# Mutating a nanobody against a Bacillaceae DUF4176 protein

A tryptophan in a loop marks the binding site on this target, a DUF4176 domain-containing protein from Bacillaceae. The site also holds other aromatic rings, isoleucines and scattered charges. All structures and binding outcomes below come from computational prediction, not measurement.

Target sequence: MVKIEVEKETLLPIGSVVRFKSWEQLVMIYGRKQMDSKTKEEWDYVACYYPIGNISTEYNLFFNHEHVSEIVFTGYINDEEIKLSEDLKR

Starting nanobody (VHH): EVQLVESGGRLVRTGGSLRLSCAASGFTISDYFMGWFRQAPGKEREVVAAIARSGSSTWHADFVKGRFTISRDNAKNTVYLQMNSLKPEDTAVYYCAALPPRYDAGSDIYWGQGTQVTVSS

In silico complex, binder last:
């Protein structure tokens, strides 16, 4: 398992699986730069709990880049992803 | 004080049924994704079932699909696990967990202390 210090300005690709400090549970990122419609707050990431997945629209976990403590799996990167990541830089 | 308290675990025979309850106090479960987990001796804790905040969607691990059913009653601040067709391999301590919808300085996953289920042959 590779532990990577998260790069300050680059968001992780969707499909990445990460862990927070002190939590055992893994999460999988499926959206970036998303607004929590309940609070109207924008977050760097929206994820689901791994391996459970996103079982409904009521099941979202929001967090920011600085909360990531471990990257367990980096999502798929292609030219389209690179382009979008540049557009989403904080 | 935040607490999740599981109850209902006991010794049952193979093929039997059991209903677990998880009562929450000190917080309201309606804002949380709820799950049941289990840990058998010498094994890692594993997720068994999960349920969305409204109860509209559920997930069950393949090893319990068709036998176990998670449910919630937000008015009673309680989550349930109906366990049917029990097998010896279902023997474990069962834990209830509250999984928050966001991570920030005040967020945490809340765990119960567990209830023992033992399935005899």
């Amino acid at each position: 398992m590779v532990k990577i210090e998260v790069e300050k300005e680059t968001l992780l690709p969707i499909g990445s699986v990460v862990r927070f400090k002190s939590w055992e549970q893994l999460v999988m990122i499926y959206g970036r730069k998303q607004m929590d419609s309940k609070t109207k707050e924008e977050w760097d990431y929206v994820a689901c709990y791994y391996p459970i997945g996103n079982i409904s629209t009521e099941y979202n976990l929001f967090f920011n880049h600085e909360h990531v403590s471990e990257i367990v799996f980096t999502g798929y990167i292609n030219d389209e992803e690179i382009k979008l990541s540049e557009d989403l830089k904080r | 004080e935040v607490q999740l308290v599981e109850s209902g675990g006991r010794l049952v025979r193979t093929g039997g049924s059991l209903r677990l309850s998880c009562a929450a106090s000190g917080f309201t479960i309606s804002d949380y994704f709820m799950g049941w987990f289990r840990q058998a001796p010498g094994k890692e804790r594993e997720v068994v079932a999960a349920i969305a905040r409204s109860g509209s969607s559920t997930w069950h691990a393949d090893f319990v699909k068709g036998r176990f059913t998670i449910s919630r009653d937000n008015a009673k601040n309680t989550v349930y696990l109906q366990m049917n067709s029990l097998k010896p391999e279902d023997t474990a301590v069962y834990y209830c967990a509250a999984l928050p919808p966001r991570y920030d300085a005040g967020s945490d996953i809340y765990w119960g202390q567990g209830t023992q289920v033992t399935v005899s042959s």

Numbering is sequential along each chain, not by an antibody scheme. Mutations are always in the binder, whose binding loops are CDR1 to CDR3. Each design is built on and compared with the reference, the best design so far, initially the starting nanobody.

1. What do S57N in CDR2 and R102Y in CDR3 do? The pair is predicted to be neutral, so the reference stays. Binder Y102 replaces a salt bridge to target D36 with a hydrogen bond and lies against target W43 and F62, perhaps compensating for the lost charge. Binder position 57 trades a hydrogen bond with target I55 for one with Y59.

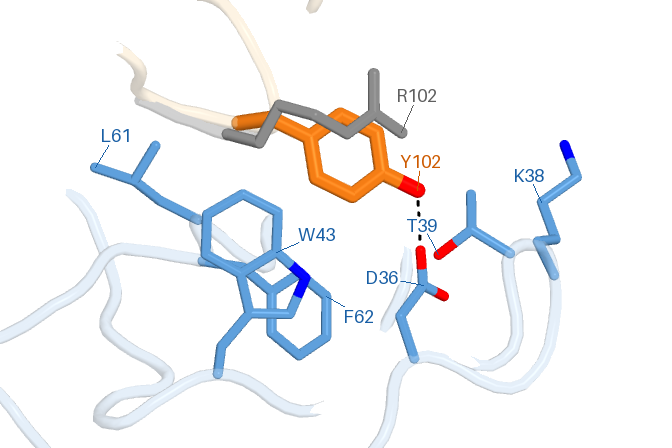
R102Y, with the old side chain gray, the new one orange, and target residues including D36, W43 and F62 blue. Dashes in these pictures mark polar contacts in a single prediction; the text goes by what most predictions agree on, which may be fewer bonds.

2. How do R53Y in CDR2 and S107D in CDR3 fare? The design scores level with the reference and is not kept. Binder Y53 rests against target E58, which the arginine only grazed, while position 107 stays at the fringe of target W23.

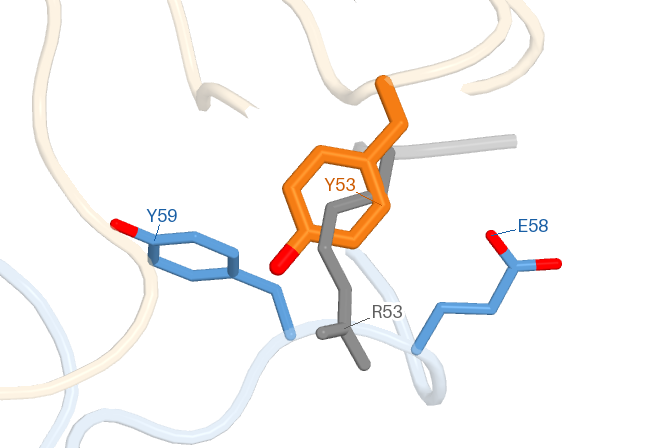
R53Y beside target E58 and Y59.

3. What about I51F in CDR2 with R102I? This is predicted to impair binding, and the complex cannot be modelled reliably. Isoleucine cannot reproduce the salt bridge to target D36. Binder I51 has no consistent target contact, so any effect there may be indirect.

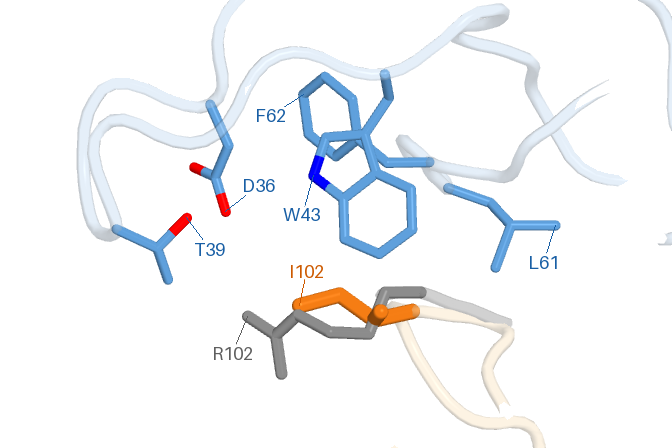
R102I near target D36, W43 and F62.

4. How does I51R with R102L compare? It scores below the reference, with an uncertain binding geometry. Leucine also offers target D36 no polar partner, though arginine at binder position 51 could separately disturb the fold.

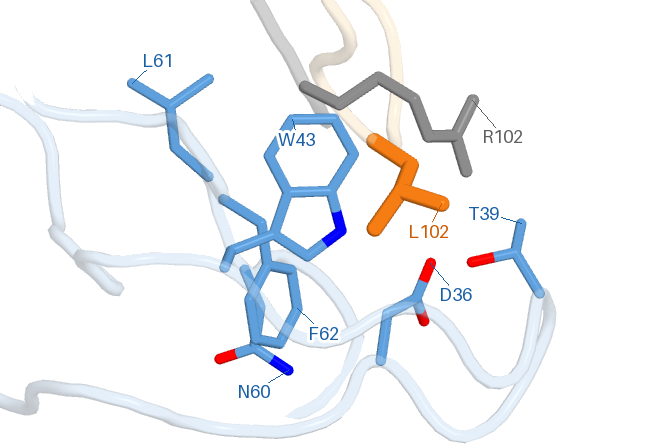
R102L near target D36, W43 and F62.

5. What follows from W59L in CDR2 with R102I? The pair is predicted to be deleterious and yields no dependable structure. Besides giving up the salt bridge, it shrinks the binder side chain covering target I52 and I55. Either loss could matter.

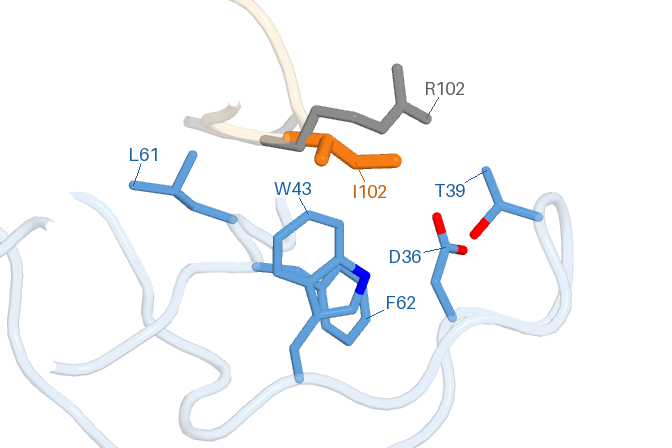
R102I with target D36, T39, W43, L61 and F62.

6. What happens with A52R in CDR2 and L99D in CDR3? The design scores far below the reference and cannot be placed with confidence. Binder A52 lies just beside target I55, S56 and E58, where arginine may not fit. Aspartate at 99 would put a charge where leucine meets the ring of target Y49.

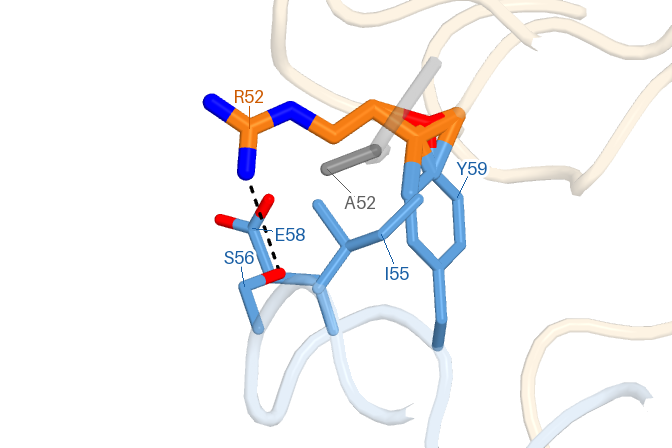
A52R beside target I55, S56, E58 and Y59.

7. And A52K with Y103H in CDR3? These are predicted to impair binding severely, leaving the arrangement unresolved. Lysine may crowd position 52, while histidine is smaller and more polar than binder Y103, which nestles against target F20, W23 and H67.

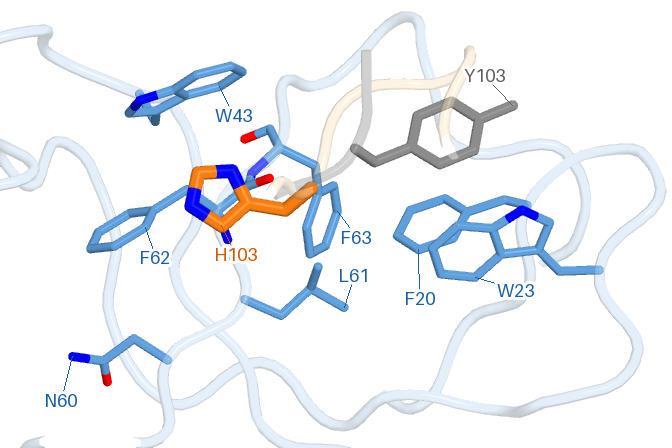
Y103H laid onto the reference's pose, near target F20, W23 and F62.

8. What is the effect of P100L with R102Y, both in CDR3? The design scores below the reference, without a trustworthy model of the complex. Binder P100 contacts target W23, and its backbone hydrogen-bonds to target Y49. Since R102Y is tolerated in design 1, suspicion falls on losing the rigid proline, though neither mutation is tested alone.

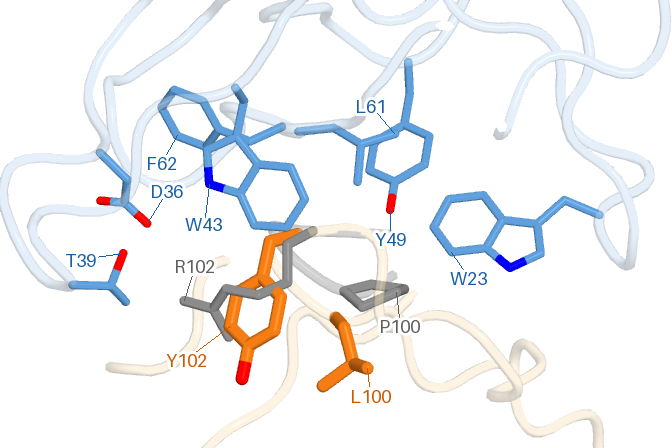
P100L and R102Y among target W23, D36, W43 and Y49.

9. Where do A52G and L99A lead? They are predicted to improve binding, and this design becomes the reference. Binder G52 gains a backbone hydrogen bond to target Y59, and A99 still reaches target Y49. Binder S56 and S57 add hydrogen bonds to target E58 and Y59, respectively, although some packing elsewhere is lost. Smaller side chains may let CDR2 settle closer.

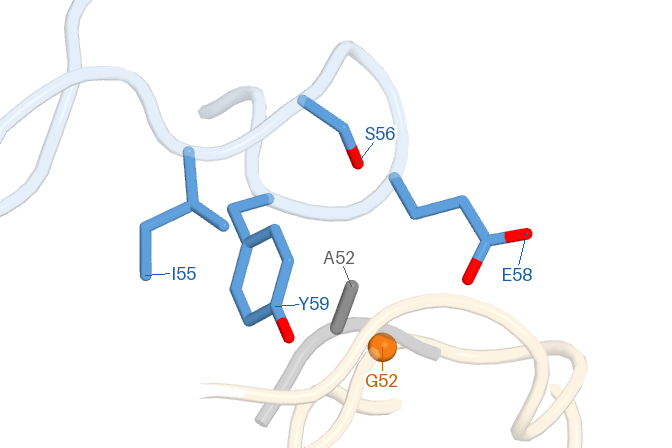
A52G beside target I55, S56, E58 and Y59.

10. How do S54Y in CDR2 and Y103S perform? They are predicted to be strongly deleterious, and no clear binding mode emerges. The mutations remove both the serine that hydrogen-bonds to target E58 and the ring that meets target F20, W23 and H67, plausibly weakening both patches.

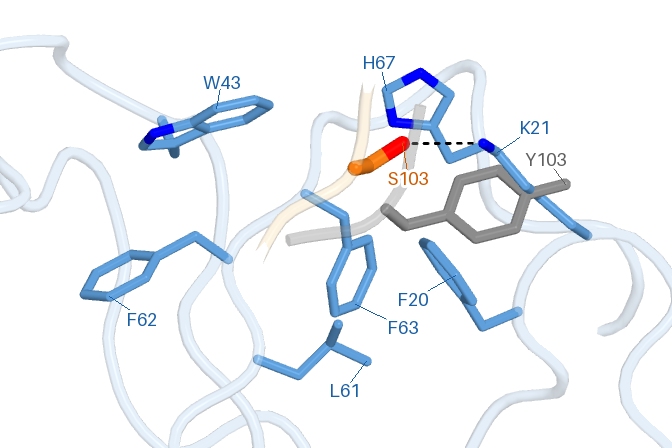
Y103S near target F20, F62 and H67.

11. What of Y103M with D108W in CDR3? The design scores far below the reference, its placement uncertain. Methionine is hydrophobic but may be a poor substitute for a flat ring among the target's aromatics. Binder D108 only brushes target W23, yet a bulky tryptophan there could also interfere.

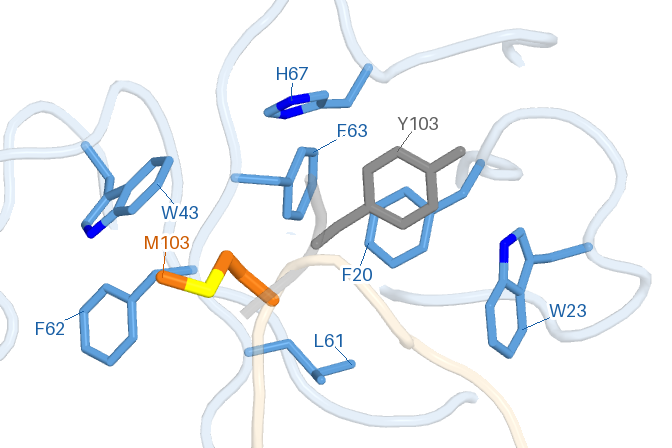
Y103M near target F20, W23 and H67.

12. What comes of F33L in CDR1 with D108S? The pair is predicted to be beneficial and is carried forward in the new reference. Binder L33 keeps the contacts with target Y49 and Y59, and S108 remains marginal to target W23. A backbone hydrogen bond to target Y59 shifts from binder G52 to A50, while other CDR2 hydrogen bonds disappear. These contacts do not explain the gain.

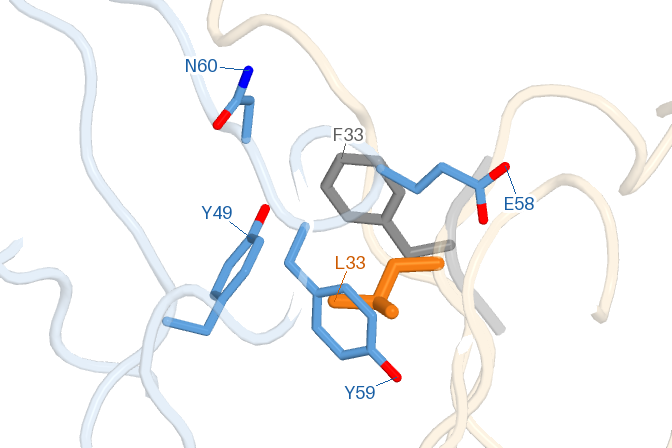
F33L beside target Y49 and Y59.

13. How does P101L in CDR3 with S108T turn out? It scores above the reference and replaces it. Binder L101 preserves the backbone pairing with target F62 and adds packing against target Y59, while T108 hardly touches target W23. The added hydrophobic contact may outweigh changes at binder R53, which loses a hydrogen bond to target E58 and approaches the like-charged target K38.

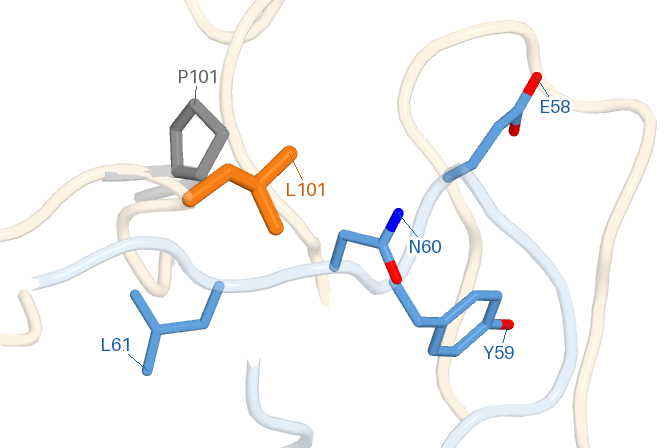
P101L beside target E58, Y59, N60 and L61.

14. What do A99L and L101R bring? They are predicted to impair binding. Binder R101 still lies against target Y59, but loses the backbone pairing with target F62 and brings positive charge near target K38, both plausible costs. Position 99 contacts target Y49 with either side chain.

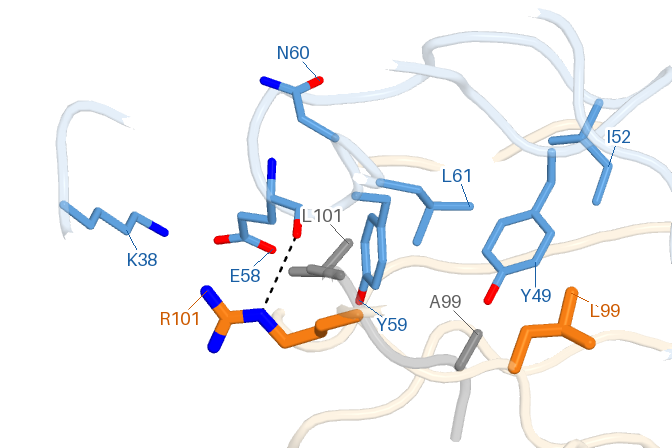
L101R and A99L near target K38, Y49 and Y59.

15. What if A99L comes with I109E in CDR3? The result is predicted to be neutral, and the reference stands. Binder E109 retains contact with target W23 and Q25 and hydrogen-bonds to the backbone of target E24 and Q25, while binder R45 gains a salt bridge to E24. Repulsion between E109 and that same glutamate, or the larger L99 against target Y49, may offset these gains.

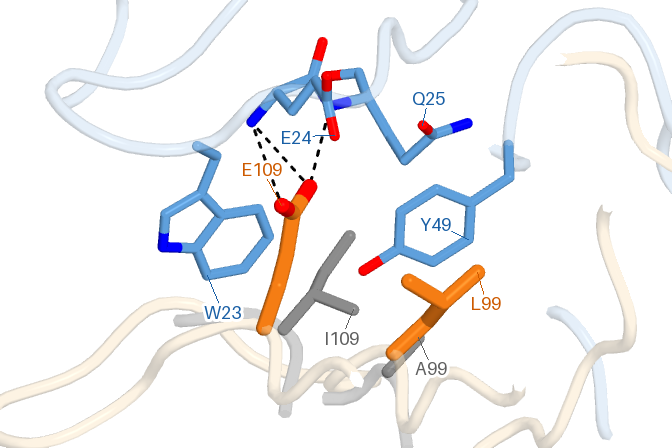
I109E and A99L with target W23, E24, Q25 and Y49.

16. How do S57L and Y103V affect the design? It scores below the reference. Binder V103 keeps contact with target F20 and W23 and the backbone pairing with F62, but no longer reaches H67. Binder L57 swaps a hydrogen bond to target S56 for packing, and binder S107 loses its bond to target W23. Shorter reach and lost polar contacts may both contribute.

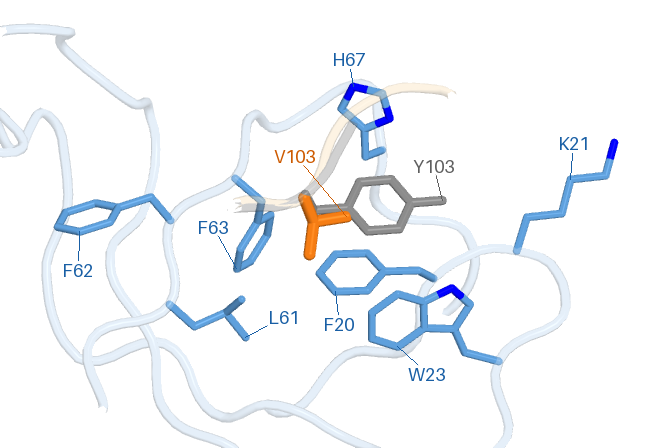
Y103V near target F20, W23, F62 and H67.

Design 13 is the best overall, scoring far above the start with a confidently predicted interface. It carries F33L, A52G, L99A, P101L and D108T.

Final sequence: EVQLVESGGRLVRTGGSLRLSCAASGFTISDYLMGWFRQAPGKEREVVAAIGRSGSSTWHADFVKGRFTISRDNAKNTVYLQMNSLKPEDTAVYYCAAAPLRYDAGSTIYWGQGTQVTVSS

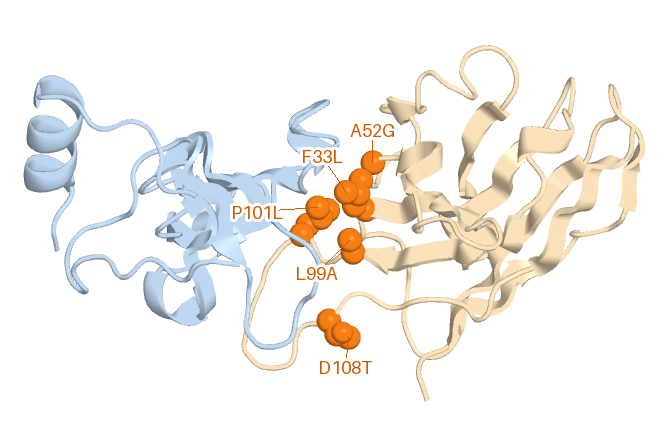
The final complex, with the target pale blue, the binder pale orange and side chains that differ from the start as orange spheres.

Because the mutations come in pairs, preferences at single positions are inferences. The predictions favor a CDR3 that covers the target's aromatics: tyrosine at 103 against F20, W23 and H67, proline at 100 against W23, and leucine at 101 against Y59, with backbone pairing to F62. Binder position 102 appears to need a polar partner for target D36, such as arginine or possibly tyrosine.

Around this core, they favor glycine at binder position 52, alanine at 99 and leucine at 33, near target Y49 and Y59. Serines at 54 and 57 supply hydrogen bonds to target E58 and S56, and binder W59 covers target I52 and I55. They disfavor designs with long, charged side chains at 52, aspartate at 99, positive charge at 101, purely aliphatic residues at 102, or loss of the tyrosine at 103.